The site poses a problem of mixed chemistry: a binder has to cover a largely helical surface where aliphatic and aromatic side chains lie among charged and polar ones, without stranding a charge away from water. The target is an exocyst complex component EXOC6/Sec15 N-terminal domain-containing protein from Rhabditida, and the binder is a 72-residue minibinder that meets it with two helices. All structures and binding effects here are computed in silico, not measured.

Target sequence: MDKQSSESGIDTMHGSSDTGSSCYQSYTEMTAEQEFFLYELETTDSNSMGLVLRAIYDCGDVNKFTRALEHRIQQYNKNIERVCTFHYKEFVESMKVLLELRKQCDDIKNKSVTIDEEIQRESIDIAKKNQEILKYR

Starting binder: MSERAKELKAKAIEAHKENLEAQKEMQELMNSDDDDPDDFAERLAAIDKRQADALRKIKNSAIKFFAQLDAE

Predicted starting complex, target first:
């Protein structure tokens, strides 16, 4: 029985209007592996990039890495084409709204991380204080 | 690992830095008060091109690096 979390992503793709897009994605092999490699590129600092390249060579699939890069390059080229050839004013405004939403999501994530760190610090302080009390009992 | 392989790895790392810089430029553009739609669109396309060029450099350097490792 397949997990619901995987199928919930598919729910956004159940629209019948996207059937043609699904066929193109199937042919391009846009997969979780491609998303993983692109995620690694976005989250890896320059000091760790050499280790990522070595890991891809030793244990990964060099062709899948190359295809993921080509796919992202094509996405940028498509965006450039849209800006240059369509009514880009509305496209640009939509991009601003999406990036503002992303910024708000990042702010919420950062606040959540900060709160988690404060709770963890307070938990350690409480445990240390309790340990001191038990030591003198 | 050979000196050539180290050079190719360094080129991929440098291209990765260029990609990260372009990502930061995109954030700065989206946060800017640029109210000229034609200027904004031109700058957006330039940044997208910079990102595509950096990824192309990463790909080309990585392919050469992997080929050099195979030769070793």
């Amino acid at each position: 029985m397949d997990k619901q979390s995987s199928e919930s992503g598919i729910d956004t793709m159940h629209g019948s209007s996207d059937t043609g897009s699904s066929c193109y994605q199937s042919y391009t092999e846009m997969t979780a592996e491609q998303e993983f490699f692109l995620y690694e590129l976005e989250t890896t600092d320059s000091n760790s990039m050499g280790l990522v390249l070595r890991a891809i060579y030793d244990c990964g699939d060099v062709n899948k890495f190359t295809r993921a890069l080509e796919h992202r390059i094509q996405q940028y080229n498509k965006n450039i084409e849209r800006v240059c050839t369509f009514h880009y004013k509305e496209f640009v405004e939509s991009m601003k709204v999406l990036l503002e939403l992303r910024k708000q999501c990042d702010d919420i994530k950062n606040k959540s991380v900060t709160i988690d760190e404060e709770i963890q610090r307070e938990s350690i302080d409480i445990a240390k204080k309790n340990q001191e009390i038990l030591k003198y009992r | 690992m050979s000196e050539r392989a180290k050079e190719l790895k360094a080129k991929a790392i440098e291209a990765h830095k260029e990609n990260l810089e372009a990502q930061k430029e995109m954030q700065e553009l989206m946060n800017s008060d640029d109210d000229d739609p034609d200027d904004f669109a031109e700058r957006l396309a330039a940044i997208d091109k910079r990102q595509a060029d950096a990824l192309r450099k990463i790909k080309n350097s990585a392919i050469k690096f992997f080929a050099q490792l195979d030769a070793e």

Every substitution is in the binder. Each trial is made on the best design so far and compared with it.

Trial 1 makes p.Ala45Leu and p.Ala52Met in helix 2. Ala45 grazes target Ile80 and Val83, and Ala52 grazes target Ile73, Tyr76 and Asn77. The predicted outcome is a greatly destabilized complex, and both are dropped. No reliable bound structure emerges; one or both alanines may sit where a larger side chain has no room.

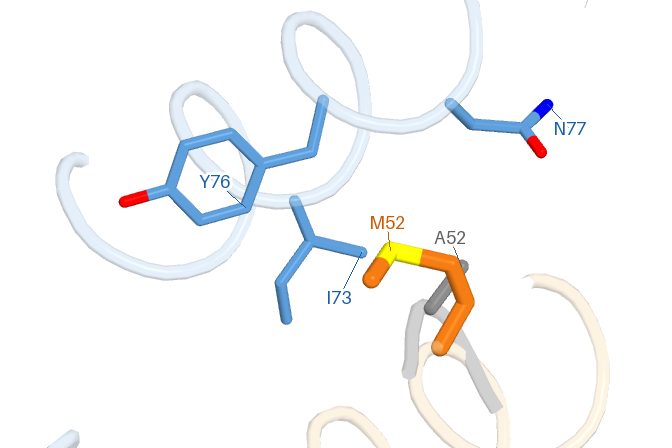
The p.Ala52Met site, with the old side chain in gray, the new one in orange, and target Ile73, Tyr76 and Asn77 in blue. Here and below, any dashes link polar atoms that lie close in one sampled model; some don't hold up in repeat predictions, and the text doesn't count them.

Trial 2 makes p.Leu55Val and p.Lys59Arg in helix 2. Leu55 rests against target Arg72, Ile73 and Tyr76, while Lys59 lies along target Thr66 and Leu69 and forms a salt bridge with Glu70. The variant shows poorer predicted binding and is set aside. Valine touches target Leu69 and Ile73 but misses Arg72 and Tyr76, and arginine keeps the salt bridge but leaves Thr66. Thinner packing at either position could be responsible.

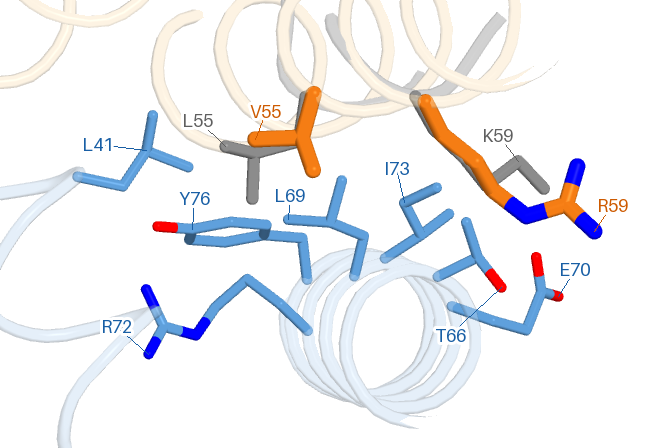
Substitutions p.Leu55Val and p.Lys59Arg beside target Thr66, Leu69, Glu70, Arg72, Ile73 and Tyr76.

Trial 3 combines p.Lys17Pro in helix 1 with p.Phe66Leu in helix 2. Lys17 touches target Ser46, and Phe66 nestles among target Leu53, Ile56, Tyr57 and Val62. The modelled effect on binding is strongly detrimental, so neither is kept. The binder cannot be placed with confidence. Proline may disrupt helix 1, and leucine may underfill the ring's hydrophobic patch.

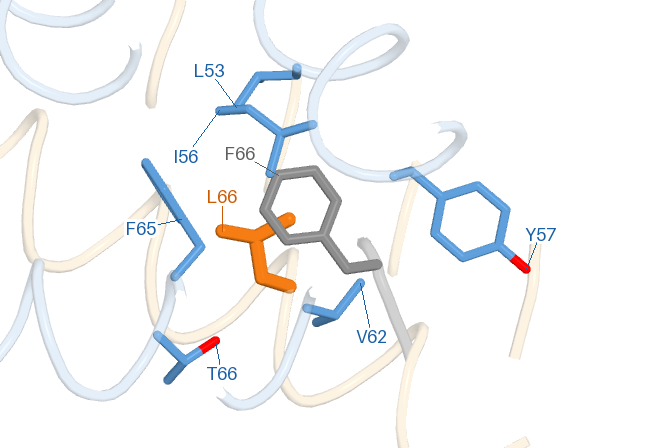
The p.Phe66Leu site among target Leu53, Ile56, Tyr57 and Val62.

Trial 4 combines p.Met26Tyr in helix 1 with p.Asp48Tyr in helix 2. Met26 has no lasting contact with the target, and Asp48 lies against target Tyr76 and Ile80. Predicted binding improves, and both are carried forward. Tyr48 spreads over target Tyr76, Asn79, Ile80 and Val83, though binder Gln51 loses its hydrogen bond to Tyr76. A ring plausibly suits this mostly nonpolar stretch better than a carboxylate. Tyr26 makes no consistent contact, but may contribute indirectly.

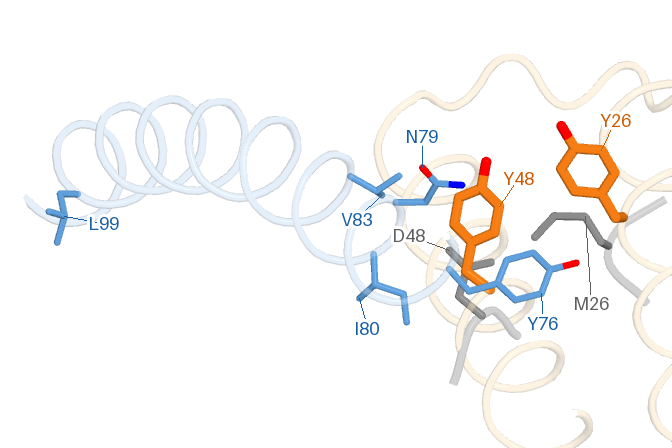
Substitutions p.Asp48Tyr and p.Met26Tyr with target Tyr76, Asn79, Ile80, Val83 and Leu99.

Trial 5 makes p.Ala45Val and p.Ala62His in helix 2. Ala45 skims target Ile80 and Val83, and Ala62 skims target Leu53 and Phe65. The computed outcome is a far less stable complex, and the pair is discarded. Both new residues press on those same neighbours, but the binder shifts: its His16 loses a hydrogen bond to the backbone of target Thr44, and its Tyr48 leaves target Val83. The added bulk seems to lever other contacts apart.

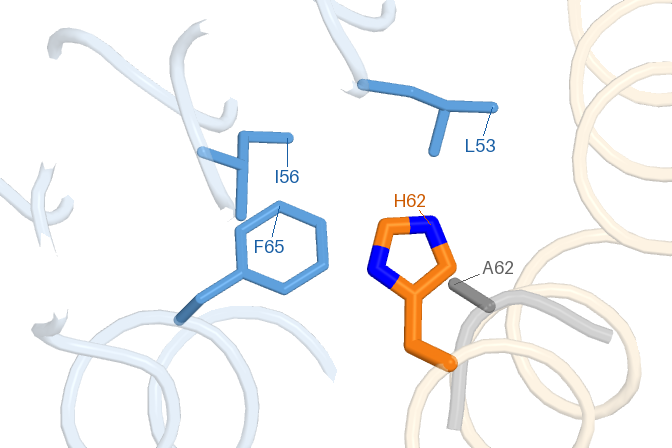
The p.Ala62His site facing target Leu53, Ile56 and Phe65.

Trial 6 pairs p.Ala45Glu, at the edge of target Ile80 and Val83, with p.Lys59Ile, where lysine touches target Thr66 and Leu69 and pairs with Glu70. The variant shows much poorer predicted binding and is not kept. It has no trustworthy bound arrangement. A charge beside nonpolar residues and the removal of a salt bridge are both plausible costs.

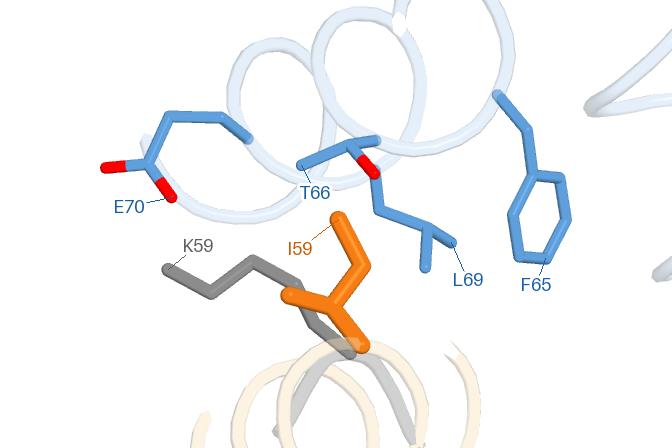
The p.Lys59Ile variant laid onto the earlier design's pose, near target Phe65, Thr66, Leu69 and Glu70.

Trial 7 makes p.Ala41Phe and p.Gln51Trp in helix 2. Ala41 just reaches target Val83 and His87, and Gln51 leans on target Tyr76. The expected effect on binding is about neutral, so the best design so far stands. Phe41 meets target Val83 and Phe86 and Trp51 stays on Tyr76, while binder Tyr48 loses Val83. The new packing may simply replace the old.

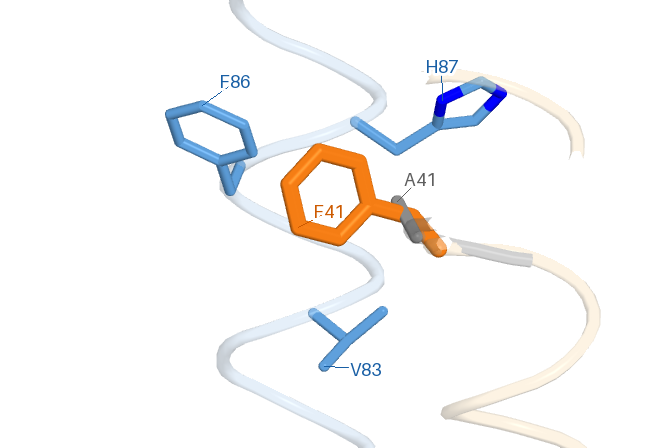
The p.Ala41Phe site beside target Val83, Phe86 and His87.

Trial 8 combines p.His16Arg with p.Tyr48Ala. His16, in helix 1, sits against target Leu41 and Met49 and hydrogen-bonds to the Thr44 backbone; Tyr48 covers target Tyr76, Asn79, Ile80 and Val83. Predicted binding deteriorates sharply, and both are rejected. No dependable placement is found. Arginine may fit the histidine's niche badly, and alanine gives up the ring's surface, so both helices may lose their hold together.

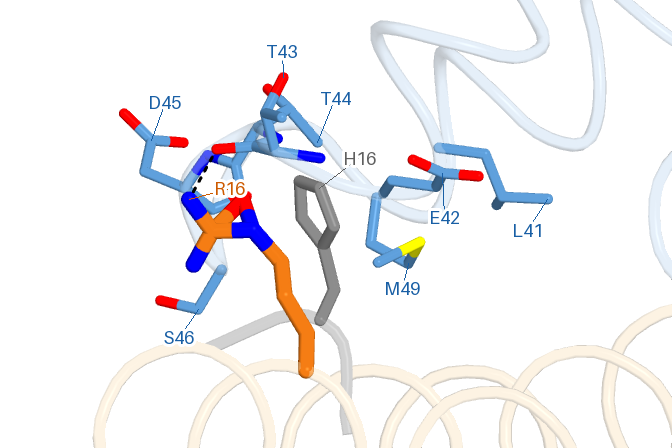
The p.His16Arg site with target Leu41, Thr44, Asp45, Ser46 and Met49.

Trial 9 makes p.Ile13Thr in helix 1 and p.Asp38Tyr in helix 2. Ile13 contacts target Ser46 and Met49, and Asp38 brushes target His87. The predicted outcome is a complex of much the same stability, and neither is adopted. Tyr38 lies against target His87, Glu90 and Phe91, with hydrogen bonds to Ser94 and the Glu90 and Phe91 backbone, whereas Thr13 only skims the target. A gain on one helix may offset a loss on the other.

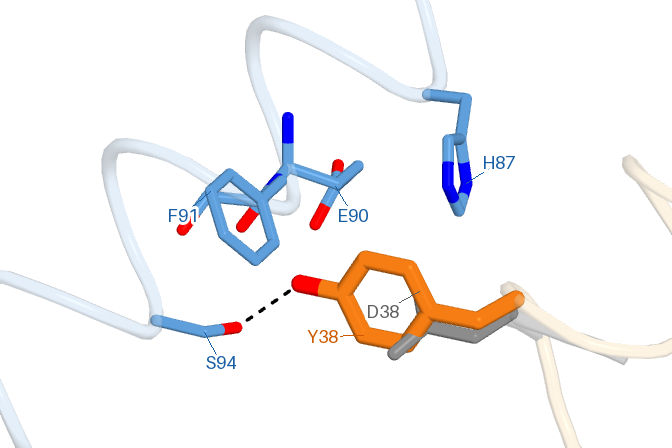
The p.Asp38Tyr site with target His87, Glu90, Phe91 and Ser94.

Trial 10 makes p.Tyr48Asp and p.Gln51Lys. Both old residues touch target Tyr76, and Tyr48 extends to Asn79, Ile80 and Val83. The variant shows essentially unchanged predicted binding, and the best design so far is retained. Asp48 touches only target Tyr76 and Ile80, and Lys51 stays on Tyr76. The contacts do not explain why losing the ring costs so little; Lys51 may compensate, or binder Tyr26 may matter more than it appears to.

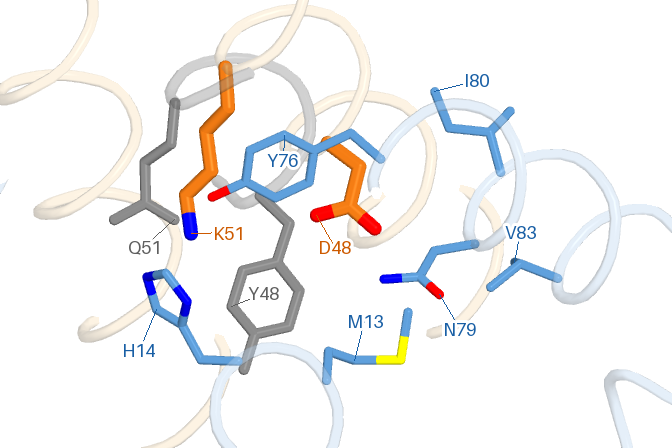
Substitutions p.Tyr48Asp and p.Gln51Lys near target Tyr76, Asn79, Ile80 and Val83.

Trial 11 makes p.Leu44Ile and p.Leu55Glu in helix 2. Leu44 rests on target Val83, and Leu55 on target Arg72, Ile73 and Tyr76. The computed effect on binding is severely detrimental, and both are dropped. The bound position becomes uncertain. Glutamate is the likelier cause, as it would put a charge against target Ile73, although the milder isoleucine swap is not tested alone.

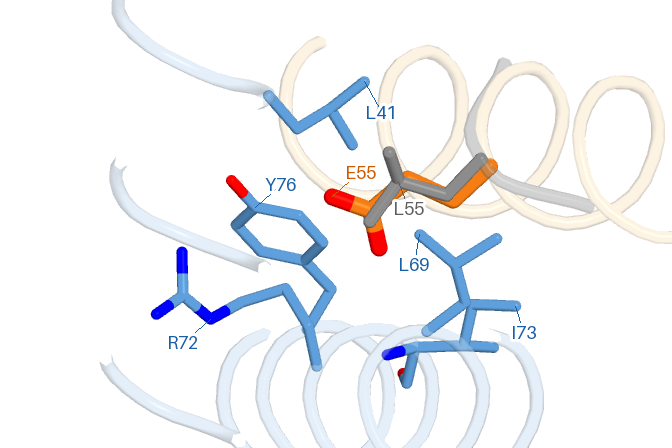
The p.Leu55Glu variant laid onto the earlier design's pose, by target Leu69, Arg72, Ile73 and Tyr76.

Trial 12 pairs p.Lys9Asn, where helix 1 touches target Gly50, with p.Leu44Glu, where leucine touches target Val83. Predicted binding remains comparable, and neither is carried forward. Asn9 hydrogen-bonds to the Gly50 backbone and Glu44 still meets Val83, though binder Tyr48 no longer does. Binder position 44 may be exposed enough for a carboxylate to stay in water.

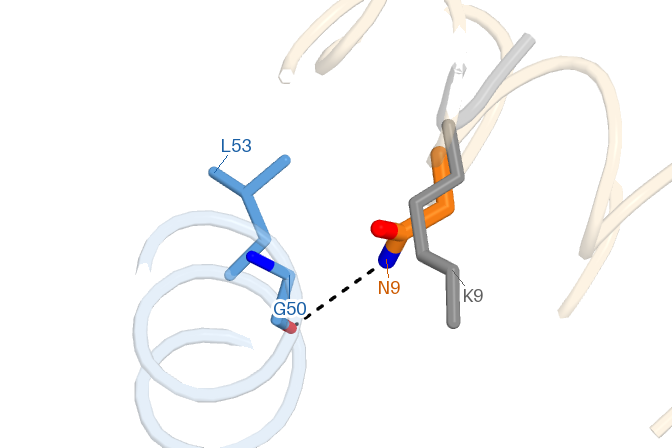
The p.Lys9Asn site beside target Gly50 and Leu53.

Trial 13 makes p.Ile13Leu and p.Leu20Asn in helix 1. Ile13 touches target Ser46 and Met49, and Leu20 touches target Asp45. The modelled outcome leaves the complex about as stable as before, so neither is taken up. Leu13 keeps the isoleucine's partners, while Asn20 only brushes target Thr44 and Ser46. Leucine seems an adequate stand-in at 13, and the packing at 20 appears dispensable.

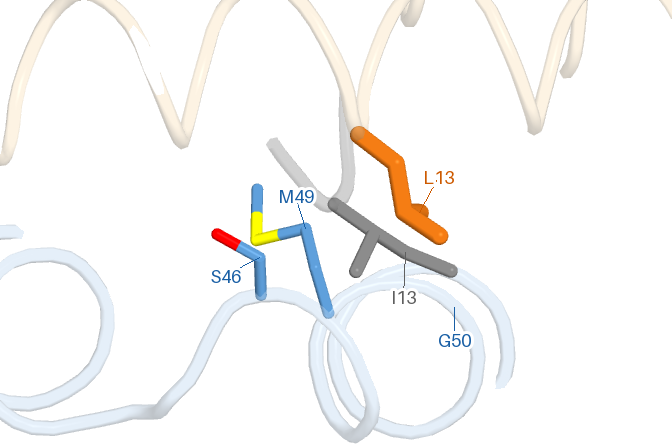
The p.Ile13Leu site with target Ser46, Met49 and Gly50.

Trial 14 combines p.Ile13Leu, next to target Ser46 and Met49, with p.Phe66Leu, where the ring sits among target Leu53, Ile56, Tyr57 and Val62. The variant shows far poorer predicted binding and is discarded. No convincing complex is obtained. Since Leu13 is tolerated in trial 13, and Leu66 also features in the large loss of trial 3, the evidence points to Phe66, whose broad ring probably fills this patch as leucine cannot.

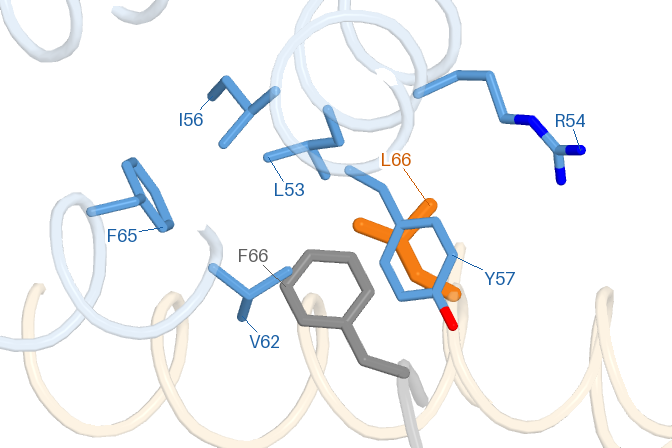
The p.Phe66Leu site surrounded by target Leu53, Ile56, Tyr57, Val62 and Phe65.

Trial 15 makes p.Gln51Ile and p.Leu69Lys in helix 2, where the old residues lean on target Tyr76 and Tyr57 respectively. The predicted effect on binding is detrimental, and neither is kept. Both contacts persist, and Lys69 adds a backbone hydrogen bond to Tyr57, but binder Ala52 slips off target Tyr76. The contacts explain little here; a charge on the tyrosine or a branched residue at 51 could be the cost.

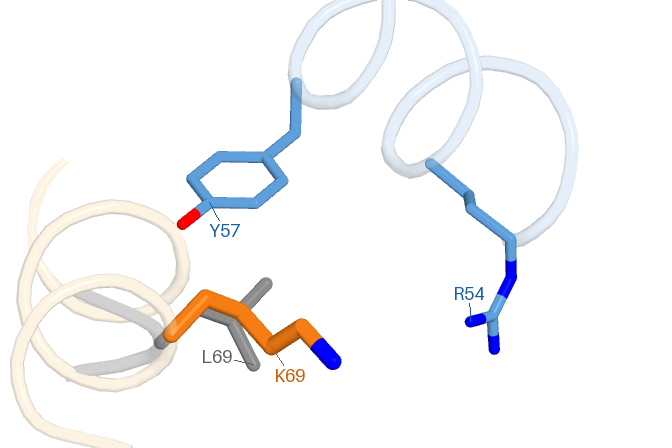
The p.Leu69Lys site beside target Arg54 and Tyr57.

Trial 16 makes p.Arg56Gln and p.Leu69Phe in helix 2, where the old residues lean on target Ile73 and Tyr57 respectively. Predicted binding improves, and both are carried forward. Gln56 stays on Ile73, while Phe69 spans target Arg54 and Tyr57. Nearby, binder Ala62 settles onto target Leu53, and binder Phe66 reaches target Phe65. An aromatic ring can pack well with both arginine and tyrosine, which may explain the gain, but removing the charge at 56 could also help.

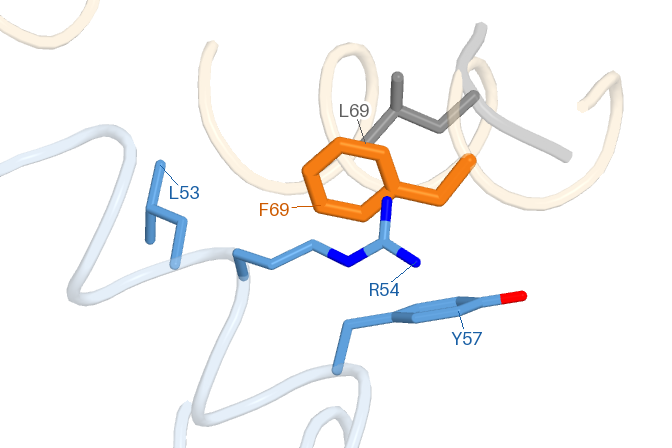
The p.Leu69Phe site, with the old binder laid onto the new pose, by target Leu53, Arg54 and Tyr57.

Trial 17 makes p.Tyr48Asp and p.Ala62Arg. Tyr48 covers target Tyr76, Asn79, Ile80 and Val83, and Ala62 sits on target Leu53. The expected outcome is a heavily destabilized complex, and both are rejected. The binder finds no well-defined position. Asp48 is tolerated in trial 10, albeit alongside Lys51, so suspicion falls mainly on a long, charged arginine in a tight nonpolar spot.

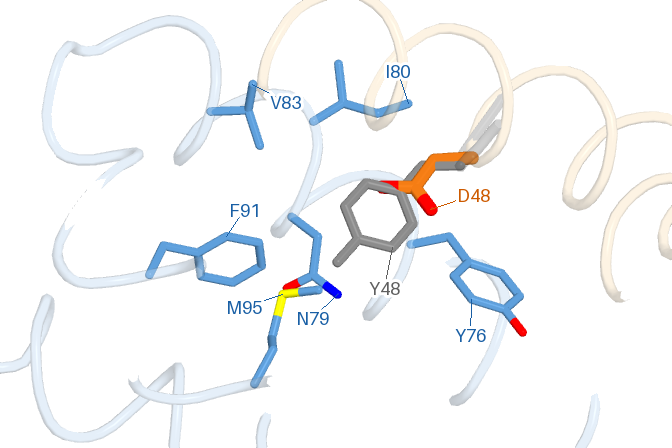
The p.Tyr48Asp variant laid onto the earlier design's pose, against target Tyr76, Asn79, Ile80 and Val83.

Trial 18 makes p.Ile13Met and p.Met30Arg in helix 1. Ile13 touches target Ser46, and Met30 has no regular partner on the target. The variant shows much poorer predicted binding and is set aside. Met13 reaches target Ser46 and Met49, and Arg30 grazes target Met1. Binder His16 loses a hydrogen bond to target Ser46, and binder Glu72 loses a salt bridge with target Arg54. Such scattered losses suggest altered seating, which either substitution could cause.

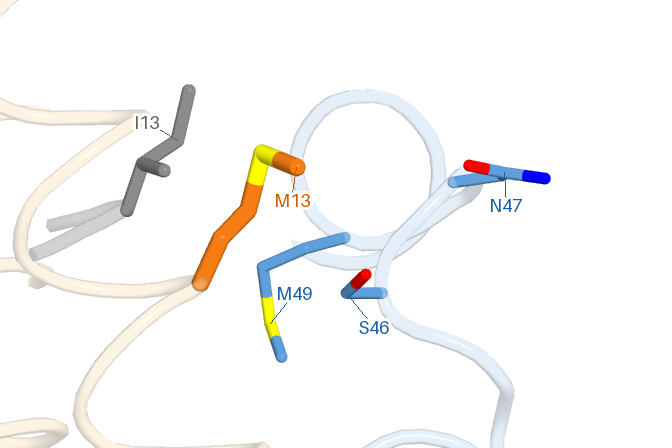
The p.Ile13Met site with target Ser46, Asn47 and Met49.

The best design overall comes from trial 16 and carries p.Met26Tyr, p.Asp48Tyr, p.Arg56Gln and p.Leu69Phe. It is predicted to bind far better than the starting binder, with a confidently modelled interface.

Final binder: MSERAKELKAKAIEAHKENLEAQKEYQELMNSDDDDPDDFAERLAAIYKRQADALQKIKNSAIKFFAQFDAE

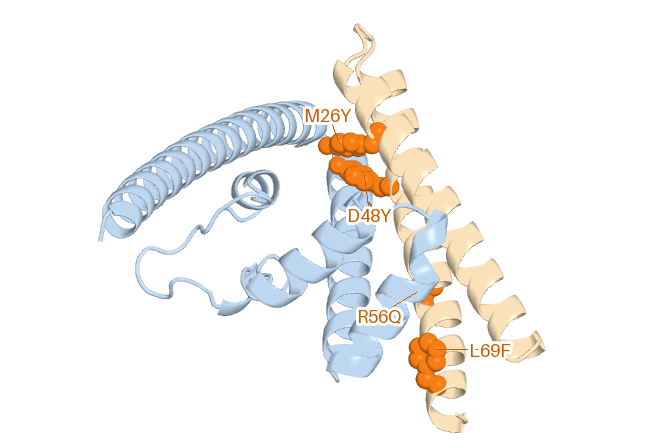
The whole final complex, with the target in pale blue, the binder in pale orange and the side chains that differ from the start as orange spheres.

The predictions favor a binder whose helix 2 lays a mostly hydrophobic face along the target. The best-supported anchor is binder Phe66, in the patch formed by target Leu53, Ile56, Tyr57, Val62 and Phe65. The favored face also has leucine at 55 against target Ile73 and Tyr76, lysine at 59 paired with target Glu70, and phenylalanine at 69 across target Arg54 and Tyr57, accompanied by glutamine at 56. Tyrosines at binder 26 and 48 are favored as a pair, though the ring at 48 is not always needed. On helix 1, the predictions favor keeping His16 against target Leu41 and Met49, with isoleucine or leucine at 13.

Binder positions 38, 41 and 44 accept quite different side chains with no predicted net gain, so extra contacts alone are not enough. The changes to avoid are larger residues at binder Ala45 and Ala62, leucine at 66, a shorter or charged residue at 55, loss of the positive charge at 59, and proline within helix 1. Because every trial changes two residues, each of these single-position preferences is an inference, firmest where different pairings agree.